# Substitutions in a minibinder against RNA 2',3'-cyclic phosphodiesterase

The target is RNA 2',3'-cyclic phosphodiesterase from unclassified Chloroflexota.

Target sequence: MRLFIAIPLPSDVAASAFAALPDLAGLRRVEPELMHLTLAFLGSTPDDRLDAVIAAVRSAADGHAAFDIELDHAGRFPKSGPPRVAWLGMSAGADDASALATAVRDALVARSIAFDEKPFRAHVTLGRVREKATTKEARAIATALDAVRMSPLRFTADAVHVIESHVSSKGPRYTSRAAVPLSVGGKRVGGSPGDDHRARDDRRSVPRPPRA

Starting binder sequence: SGELQALLAKFLRRMQEGLPKMAPDERKEFLEVWNELKKEYANDPAGMEKLLRDLLEQMADMVNGQ

Co-folded model of the target and the binder:
Amino acid sequence: MRLFIAIPLPSDVAASAFAALPDLAGLRRVEPELMHLTLAFLGSTPDDRLDAVIAAVRSAADGHAAFDIELDHAGRFPKSGPPRVAWLGMSAGADDASALATAVRDALVARSIAFDEKPFRAHVTLGRVREKATTKEARAIATALDAVRMSPLRFTADAVHVIESHVSSKGPRYTSRAAVPLSVGGKRVGGSPGDDHRARDDRRSVPRPPRA
Amino acid sequence: SGELQALLAKFLRRMQEGLPKMAPDERKEFLEVWNELKKEYANDPAGMEKLLRDLLEQMADMVNGQ
């Protein structure tokens, strides 16, 4: 089976993320219902390892509270030369996502489960540049990404999913094999210190800790 | 057409490279898609080109993890 571990986008946030970038020649766009924040990419995984993957995610999630994400800028990979991947990044939630991704990956290592060990980079993929894209098309994609201006897209990361991906003649399909909740808000569990009393408005005036 | 023949050759080559290294259920999914391609698009060369490009892109995504 083909697996990855991710936080799916809520449907309204995914629709707004899709609207952040127009259709561009040479760019194949991710459908809103497939948009997610990847924590770990496992790829080809033996079917009898699924329960161990789910156990790893439960172990990691147990130490982490639900957190807010604000998707607030567009970017691309690689950062120089022709782009290959167009994405949305975050300032709020990046550290929490990184800590959670580390916990998930450590739990996979503890269970001898293979995954892609490229450094974690918190992002939501918007689209991928086609192999046959021309230099002119790739440049236009880079220019369009540099010109993105967006209001922040906010959502709560409150569950970690184990997702199975399927190839089909109608595009990729995802099946959630498990949805593991994070801890309910108002508590910090193994998280970053320094912001524990605020919603968005808490950030305007706080002496010490109330925050979003 | 020459473009369709080139896409078909590339798809079959990628299927061979993937099939020996795929899990049994992944191999079954690709074979089902290949059989669908042969049946539905035998008389639709434009549709076959589009499907072959889409399948090659799905295969590239399966190995890149992005």

All structures and outcomes here are computed predictions, and none has been confirmed by experiment.

## Trial 1: lysine 10 to glutamate, glutamate 57 to arginine

The binder's Lys10, in helix 1, forms a salt bridge with target Glu131, while Glu57, in helix 3, pairs with target Arg28 and Arg130. With both charges reversed, the design ranks worse, and the start remains the baseline. The variant cannot be placed reliably, plausibly because both positions would now face like charges.

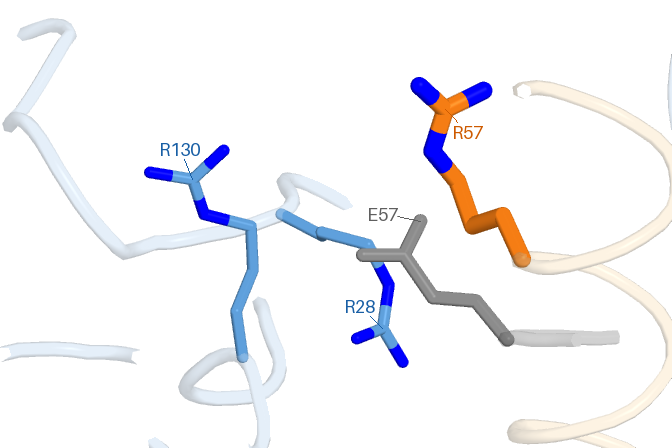
Glutamate 57 to arginine beside target Arg28 and Arg130, with the old side chain gray, the new one orange and target residues blue. Dashes in these pictures mark polar contacts in a single prediction; some don't hold up in repeat predictions, and the text doesn't count them.

## Trial 2: lysine 10 to glutamate, glutamate 57 to aspartate

The same salt bridges are involved, but binder position 57 stays acidic. This pair comes out ahead in the prediction and becomes the baseline. Asp57 holds both target arginines, and although Glu10 has no steady partner, binder Arg14 takes over target Glu131. Only position 57 differs from trial 1, which suggests that this basic patch favors a negative charge.

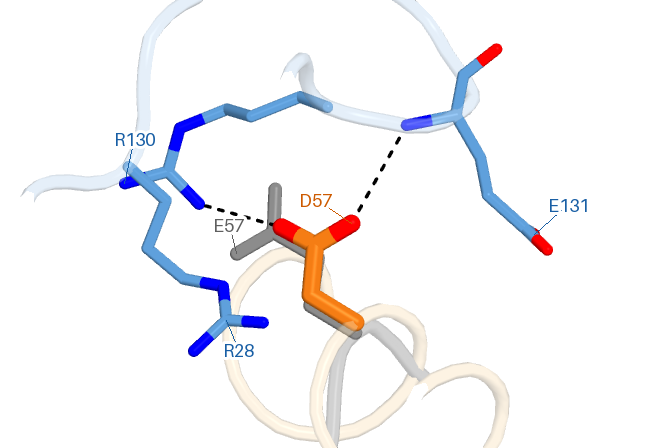
Glutamate 57 to aspartate, with target Arg28, Arg130 and Glu131.

## Trial 3: glutamate 29 to glutamine, aspartate 61 to tyrosine

In binder helix 2, Glu29 pairs with target Arg2 and hydrogen bonds to target His166 and the Val167 backbone. Asp61, in helix 3, bridges target Arg28 and Arg128. Replacing both is predicted to impair binding severely, leaving no dependable pose. Lost charge pairing is a likely cause, though neither substitution is tested alone.

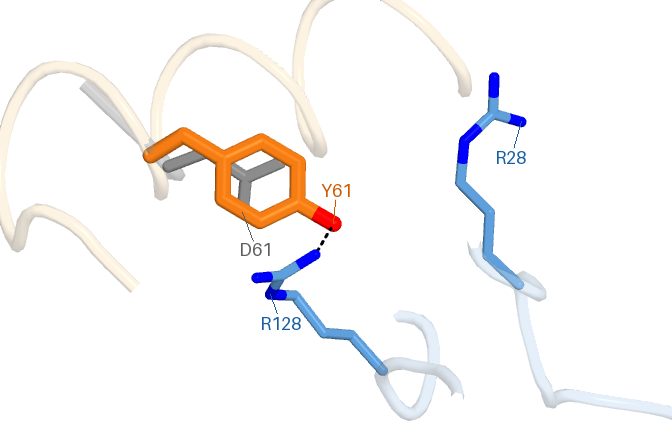
Aspartate 61 to tyrosine, with target Arg28 and Arg128.

## Trial 4: phenylalanine 30 to leucine

Phe30, in binder helix 2, rests against target Val167. The leucine variant is predicted to bind better and is kept. Leu30 only grazes Val167, but binder Met62 now reaches that valine, so the smaller side chain may let its neighbors settle closer.

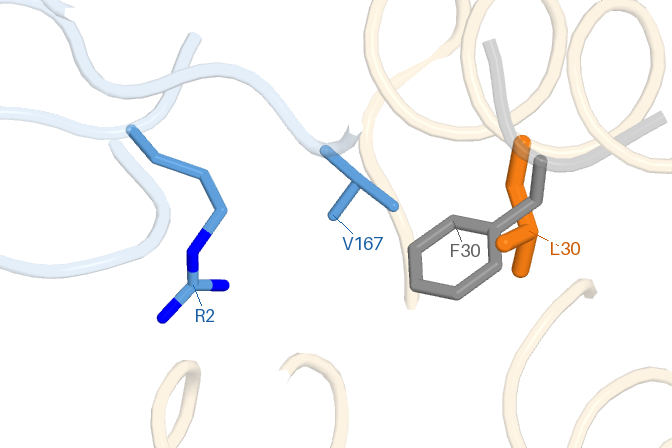
Phenylalanine 30 to leucine, with target Arg2 and Val167.

## Trial 5: glutamine 58 to valine, glutamine 66 to glycine

Gln58, in binder helix 3, nestles against Val167, Gly171 and Pro172 of a target loop and hydrogen bonds to its Ser168 backbone. The binder's terminal Gln66 touches target Phe77 and makes a backbone hydrogen bond to target Arg128. The variant ranks far worse, and its placement is uncertain. Valine cannot supply glutamine's side-chain hydrogen bond, and glycine may also loosen the tail.

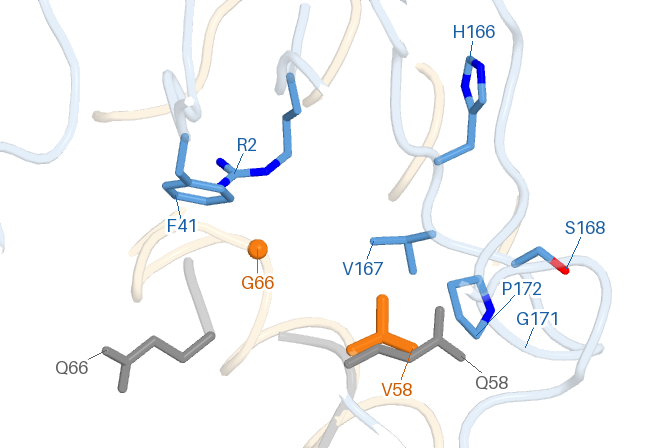
Glutamine 58 to valine and glutamine 66 to glycine, overlaid on the earlier pose, with target Arg2, Phe41, Val167, Ser168 and Pro172.

## Trial 6: aspartate 54 to threonine, methionine 62 to isoleucine

Along binder helix 3, Asp54 pairs with target Arg130, and Met62 contacts target Arg2 and Val167. Together the substitutions are predicted to stabilize the complex, and both carry forward. The binder shifts: Thr54 meets target Ser169 and Lys170, Ile62 stays on Arg2, and binder Asp25 escapes target Asp47 and Glu164 while bonding to target Ser44. New packing and reduced repulsion could both contribute.

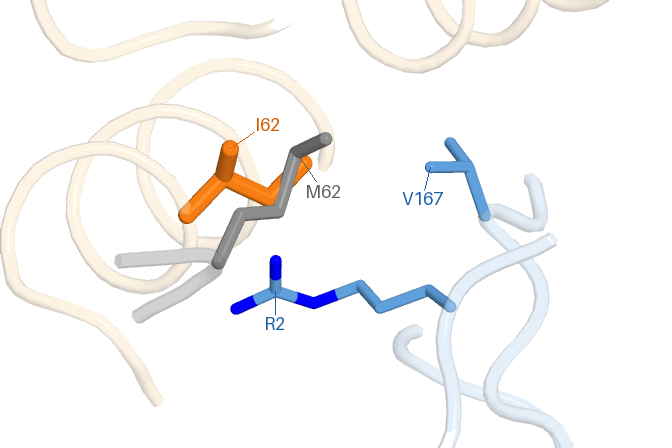
Methionine 62 to isoleucine, with target Arg2 and Val167.

## Trial 7: leucine 55 to asparagine, aspartate 57 to glutamate

Binder Leu55 brushes target Val167 and Ser168, while Asp57 holds target Arg28 and Arg130. This variant falls far behind in the prediction, with no trustworthy pose. Glutamate made those same bridges in the starting design, so suspicion leans toward the polar Asn55, which may disturb the packing of helix 3.

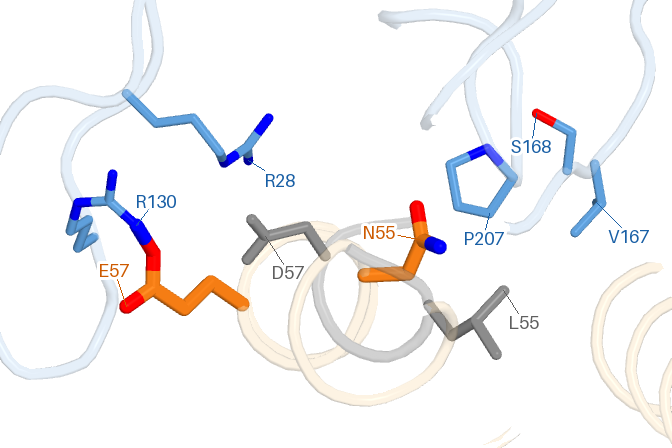
Leucine 55 to asparagine and aspartate 57 to glutamate, with target Arg28, Arg130, Val167 and Ser168.

## Trial 8: isoleucine 62 to valine

The binder's Ile62 lies against target Arg2. Shortened by one carbon, it gives a design predicted to bind far worse. Val62 still touches Arg2, but binder Leu30 loses target Val167. The extra bulk may help seat the binder, although the contacts hardly explain so large a drop.

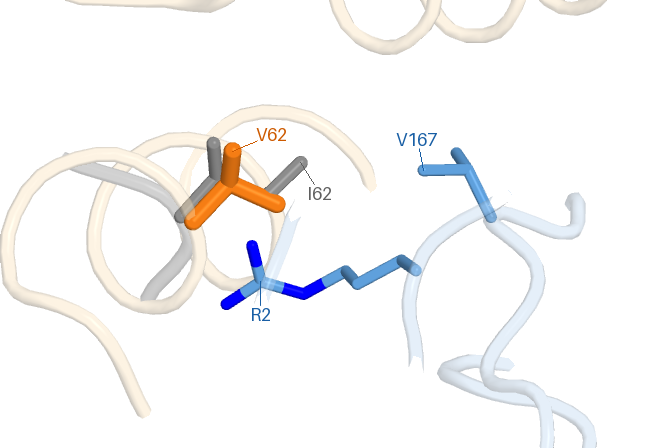
Isoleucine 62 to valine, with target Arg2 and Val167.

## Trial 9: leucine 30 to phenylalanine

Binder Leu30 sits against target Val167 in the baseline. Restoring phenylalanine ranks better and is adopted. The ring keeps that contact, while binder Thr54 and Asp61 gain hydrogen bonds to target Gly171 and Arg2, respectively. The preference is opposite to that in trial 4, perhaps because the pose has since shifted to suit a larger side chain.

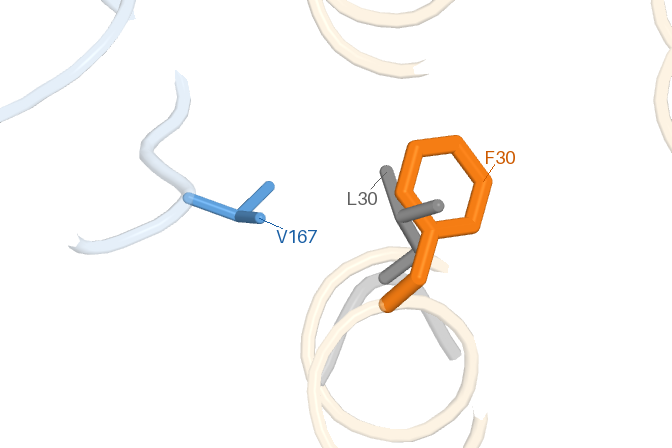
Leucine 30 to phenylalanine, with target Val167.

## Trial 10: alanine 6 to lysine, valine 33 to alanine

Ala6, in binder helix 1, has no lasting target contact, whereas Val33, in helix 2, touches target Val167. The pair is predicted to destabilize the complex. Lys6 finds no partner, and Ala33 meets target Val167 and Ser168, but binder Phe30 loses Val167. The smaller residue may change how helix 2 rests on the loop.

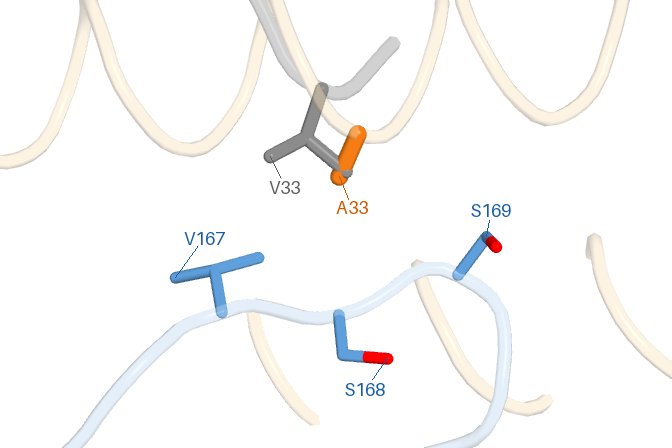
Valine 33 to alanine, with target Val167, Ser168 and Ser169.

## Trial 11: alanine 23 to threonine, glutamine 58 to serine

Ala23, in a binder loop, skims target Ser44, and Gln58 grips the target loop around Ser168. The result ranks far worse and has no reliable placement. Serine is probably too short to replace glutamine's contacts, though Thr23 may share the blame.

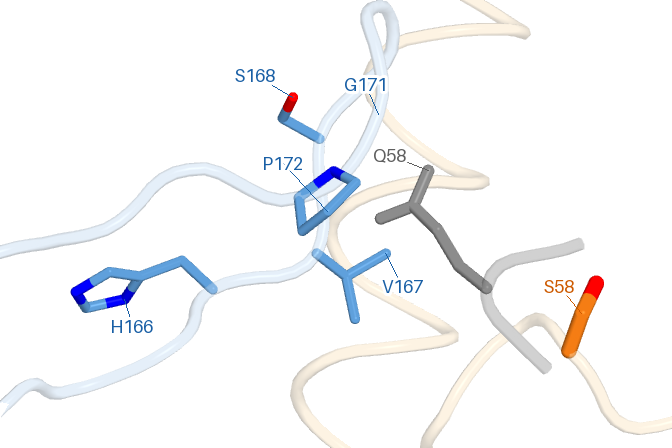
Glutamine 58 to serine, overlaid on the earlier pose, with target His166, Val167, Ser168, Gly171 and Pro172.

## Trial 12: glutamate 29 to tyrosine, aspartate 57 to tyrosine

Binder Glu29 hydrogen bonds to the backbone of target Val167, and Asp57 pairs with target Arg28 and Arg130. Two tyrosines here are predicted to impair binding greatly. Tyr29 preserves the backbone bond, while Tyr57 leans on target Arg28 and Pro172 without either salt bridge. The missing charge at 57 is a likely cause, and binder Asp25 also loses its hydrogen bonds.

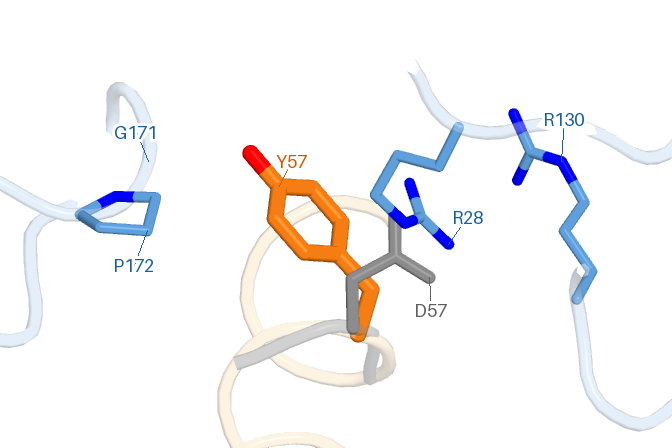
Aspartate 57 to tyrosine, with target Arg28, Arg130, Gly171 and Pro172.

## Trial 13: leucine 37 to alanine, leucine 51 to alanine

These leucines, in binder helices 2 and 3, both contact target Ser169. Trimming them is predicted to improve binding, giving a new baseline. The alanines scarcely reach Ser169, but binder Val33 gains target Ser168 and Ser169, and binder Glu40 pairs with target Lys170. Less bulk may let the target loop fit better between the helices.

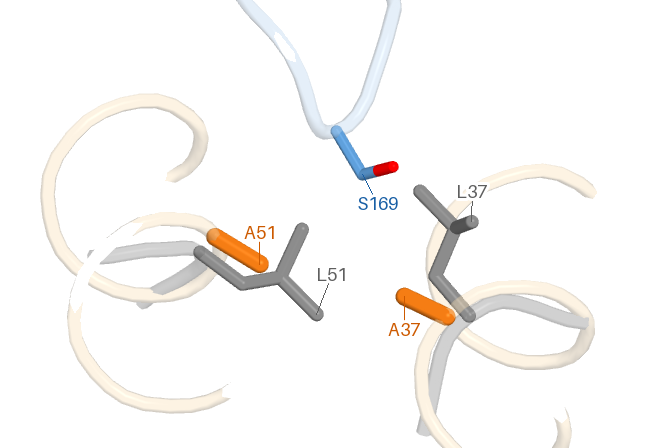
Leucine 37 to alanine and leucine 51 to alanine, with target Ser169.

## Trial 14: glycine 65 to glutamate, glutamine 66 to aspartate

In the binder's tail, Gly65 lightly touches target Phe41 and Arg211, and Gln66 hydrogen bonds to target Arg128. The ranking is essentially unchanged, so the baseline stays. Both new acids pair with target Arg2, but salt bridges from a presumably mobile tail may only offset the lost Arg128 contact.

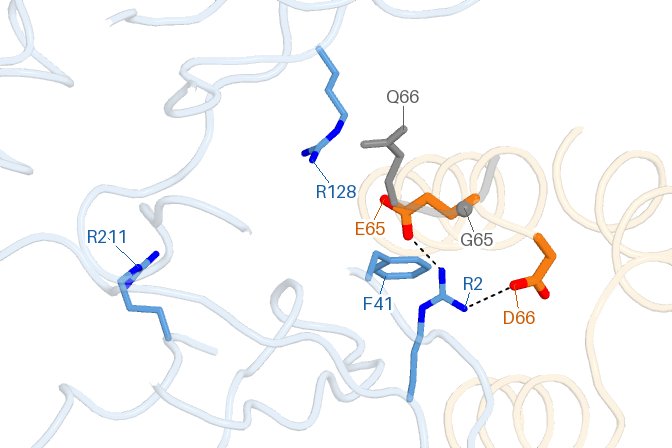
Glycine 65 to glutamate and glutamine 66 to aspartate, with target Arg2, Phe41, Arg128 and Arg211.

## Trial 15: tyrosine 41 to phenylalanine, glutamine 58 to arginine

Tyr41, in binder helix 2, hydrogen bonds to target Lys170, and Gln58 to the backbone of target Ser168. The variant comes out far behind in the prediction. Both bonds vanish, and Arg58 reaches target Ser165 but brings positive charge near target Arg2. Repulsion and a poorer fit against the loop probably contribute.

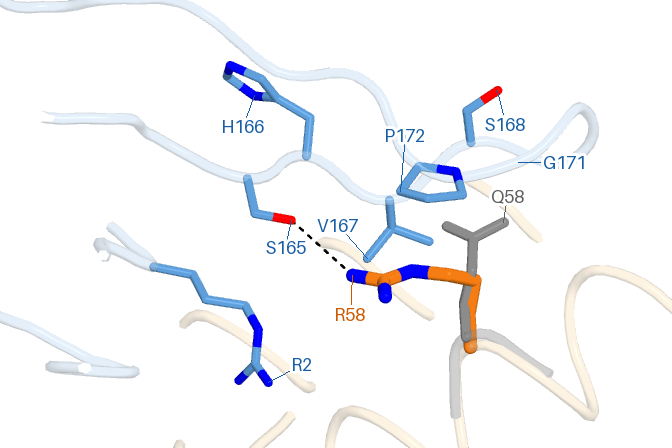
Glutamine 58 to arginine, with target Arg2, Ser165, Val167, Ser168 and Pro172.

## Trial 16: leucine 4 to phenylalanine, glutamine 66 to methionine

Leu4, in binder helix 1, makes no consistent target contact, while Gln66 lies against target Arg128. Predicted binding is about level, and neither substitution is kept. Phe4 stays off the interface, and Met66 still touches Arg128, with a backbone hydrogen bond to target Arg2. The last position appears tolerant.

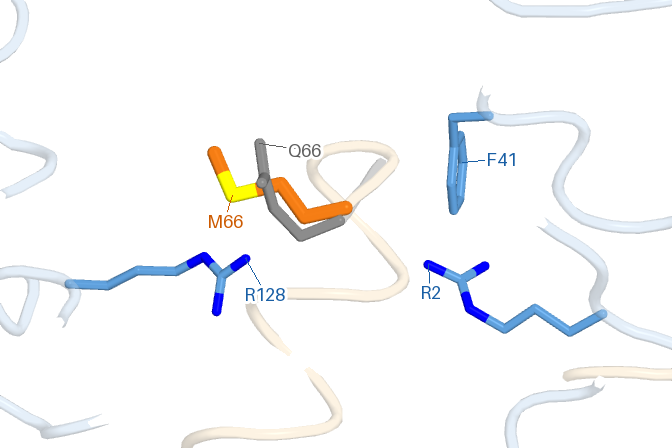
Glutamine 66 to methionine, with target Arg2, Phe41 and Arg128.

## Trial 17: glutamate 29 to tyrosine, glutamine 58 to serine

Binder Glu29 and Gln58 bond to the target backbone at Val167 and Ser168, respectively. Their replacement is predicted to destabilize the complex sharply. Tyr29 rests on target His166 and Val167, while Ser58 hardly reaches the loop. Losing both hydrogen bonds, along with glutamine's packing, is the likely explanation.

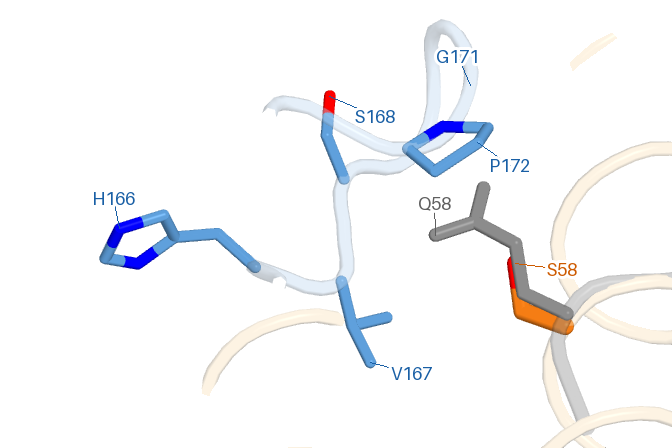
Glutamine 58 to serine, with target His166, Val167, Ser168, Gly171 and Pro172.

## Trial 18: tyrosine 41 to lysine, glycine 65 to asparagine

Binder Tyr41 bonds to target Lys170, and Gly65 grazes target Phe41 and Arg211. This design ranks about even, and the baseline stands. Asn65 settles on target Phe41, Lys41 has no steady partner, and binder Glu40 loses Lys170. Contacts with that lysine thus seem dispensable, which points to Arg58 as the main problem in trial 15.

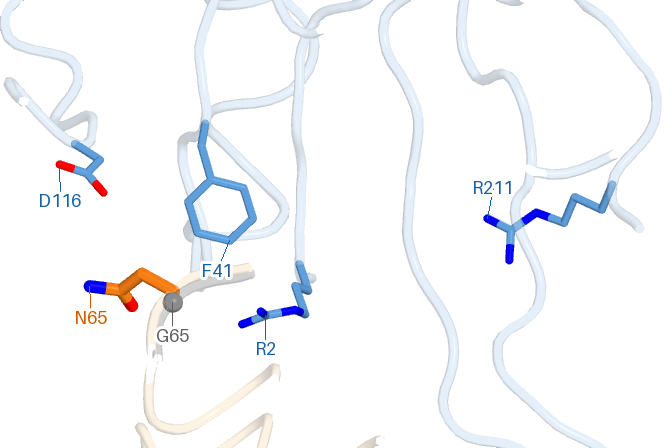
Glycine 65 to asparagine, with target Arg2, Phe41, Asp116 and Arg211.

## The final design and what the target wants

The best design comes from trial 13 and ranks far better than the start. It carries Glu10, Ala37, Ala51, Thr54, Asp57 and Ile62.

Final binder sequence: SGELQALLAEFLRRMQEGLPKMAPDERKEFLEVWNEAKKEYANDPAGMEKALRTLLDQMADIVNGQ

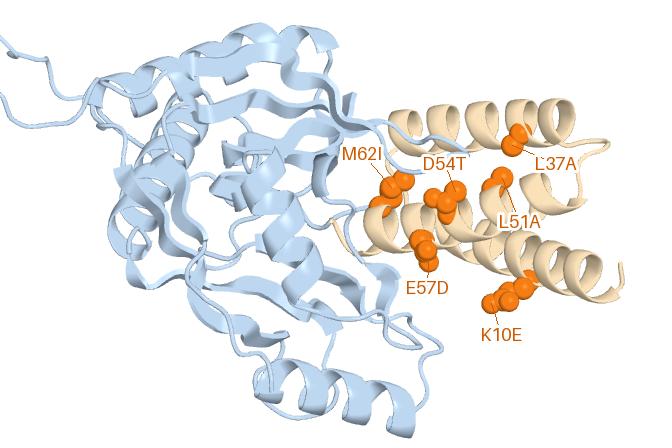
The final complex, with the target pale blue, the binder pale orange and side chains that differ from the start as orange spheres.

The predictions favor acids at binder positions 57 and 61, facing target Arg28, Arg128 and Arg130, and isoleucine over valine at 62, against target Arg2. At the target loop from Val167 to Pro172, they favor binder Gln58 and Glu29 for hydrogen bonds to the backbone, and Phe30, Val33 and Thr54 for packing, with small residues at 37 and 51. The choice at 30 depends on its surroundings, while binder positions 41, 65 and 66 look permissive.

Most of these preferences are inferred from paired substitutions. With that caveat, the predictions argue against replacing the binder's Gln58, removing the negative charge at 57 or 61, making 55 polar, or shrinking Val33 or Ile62.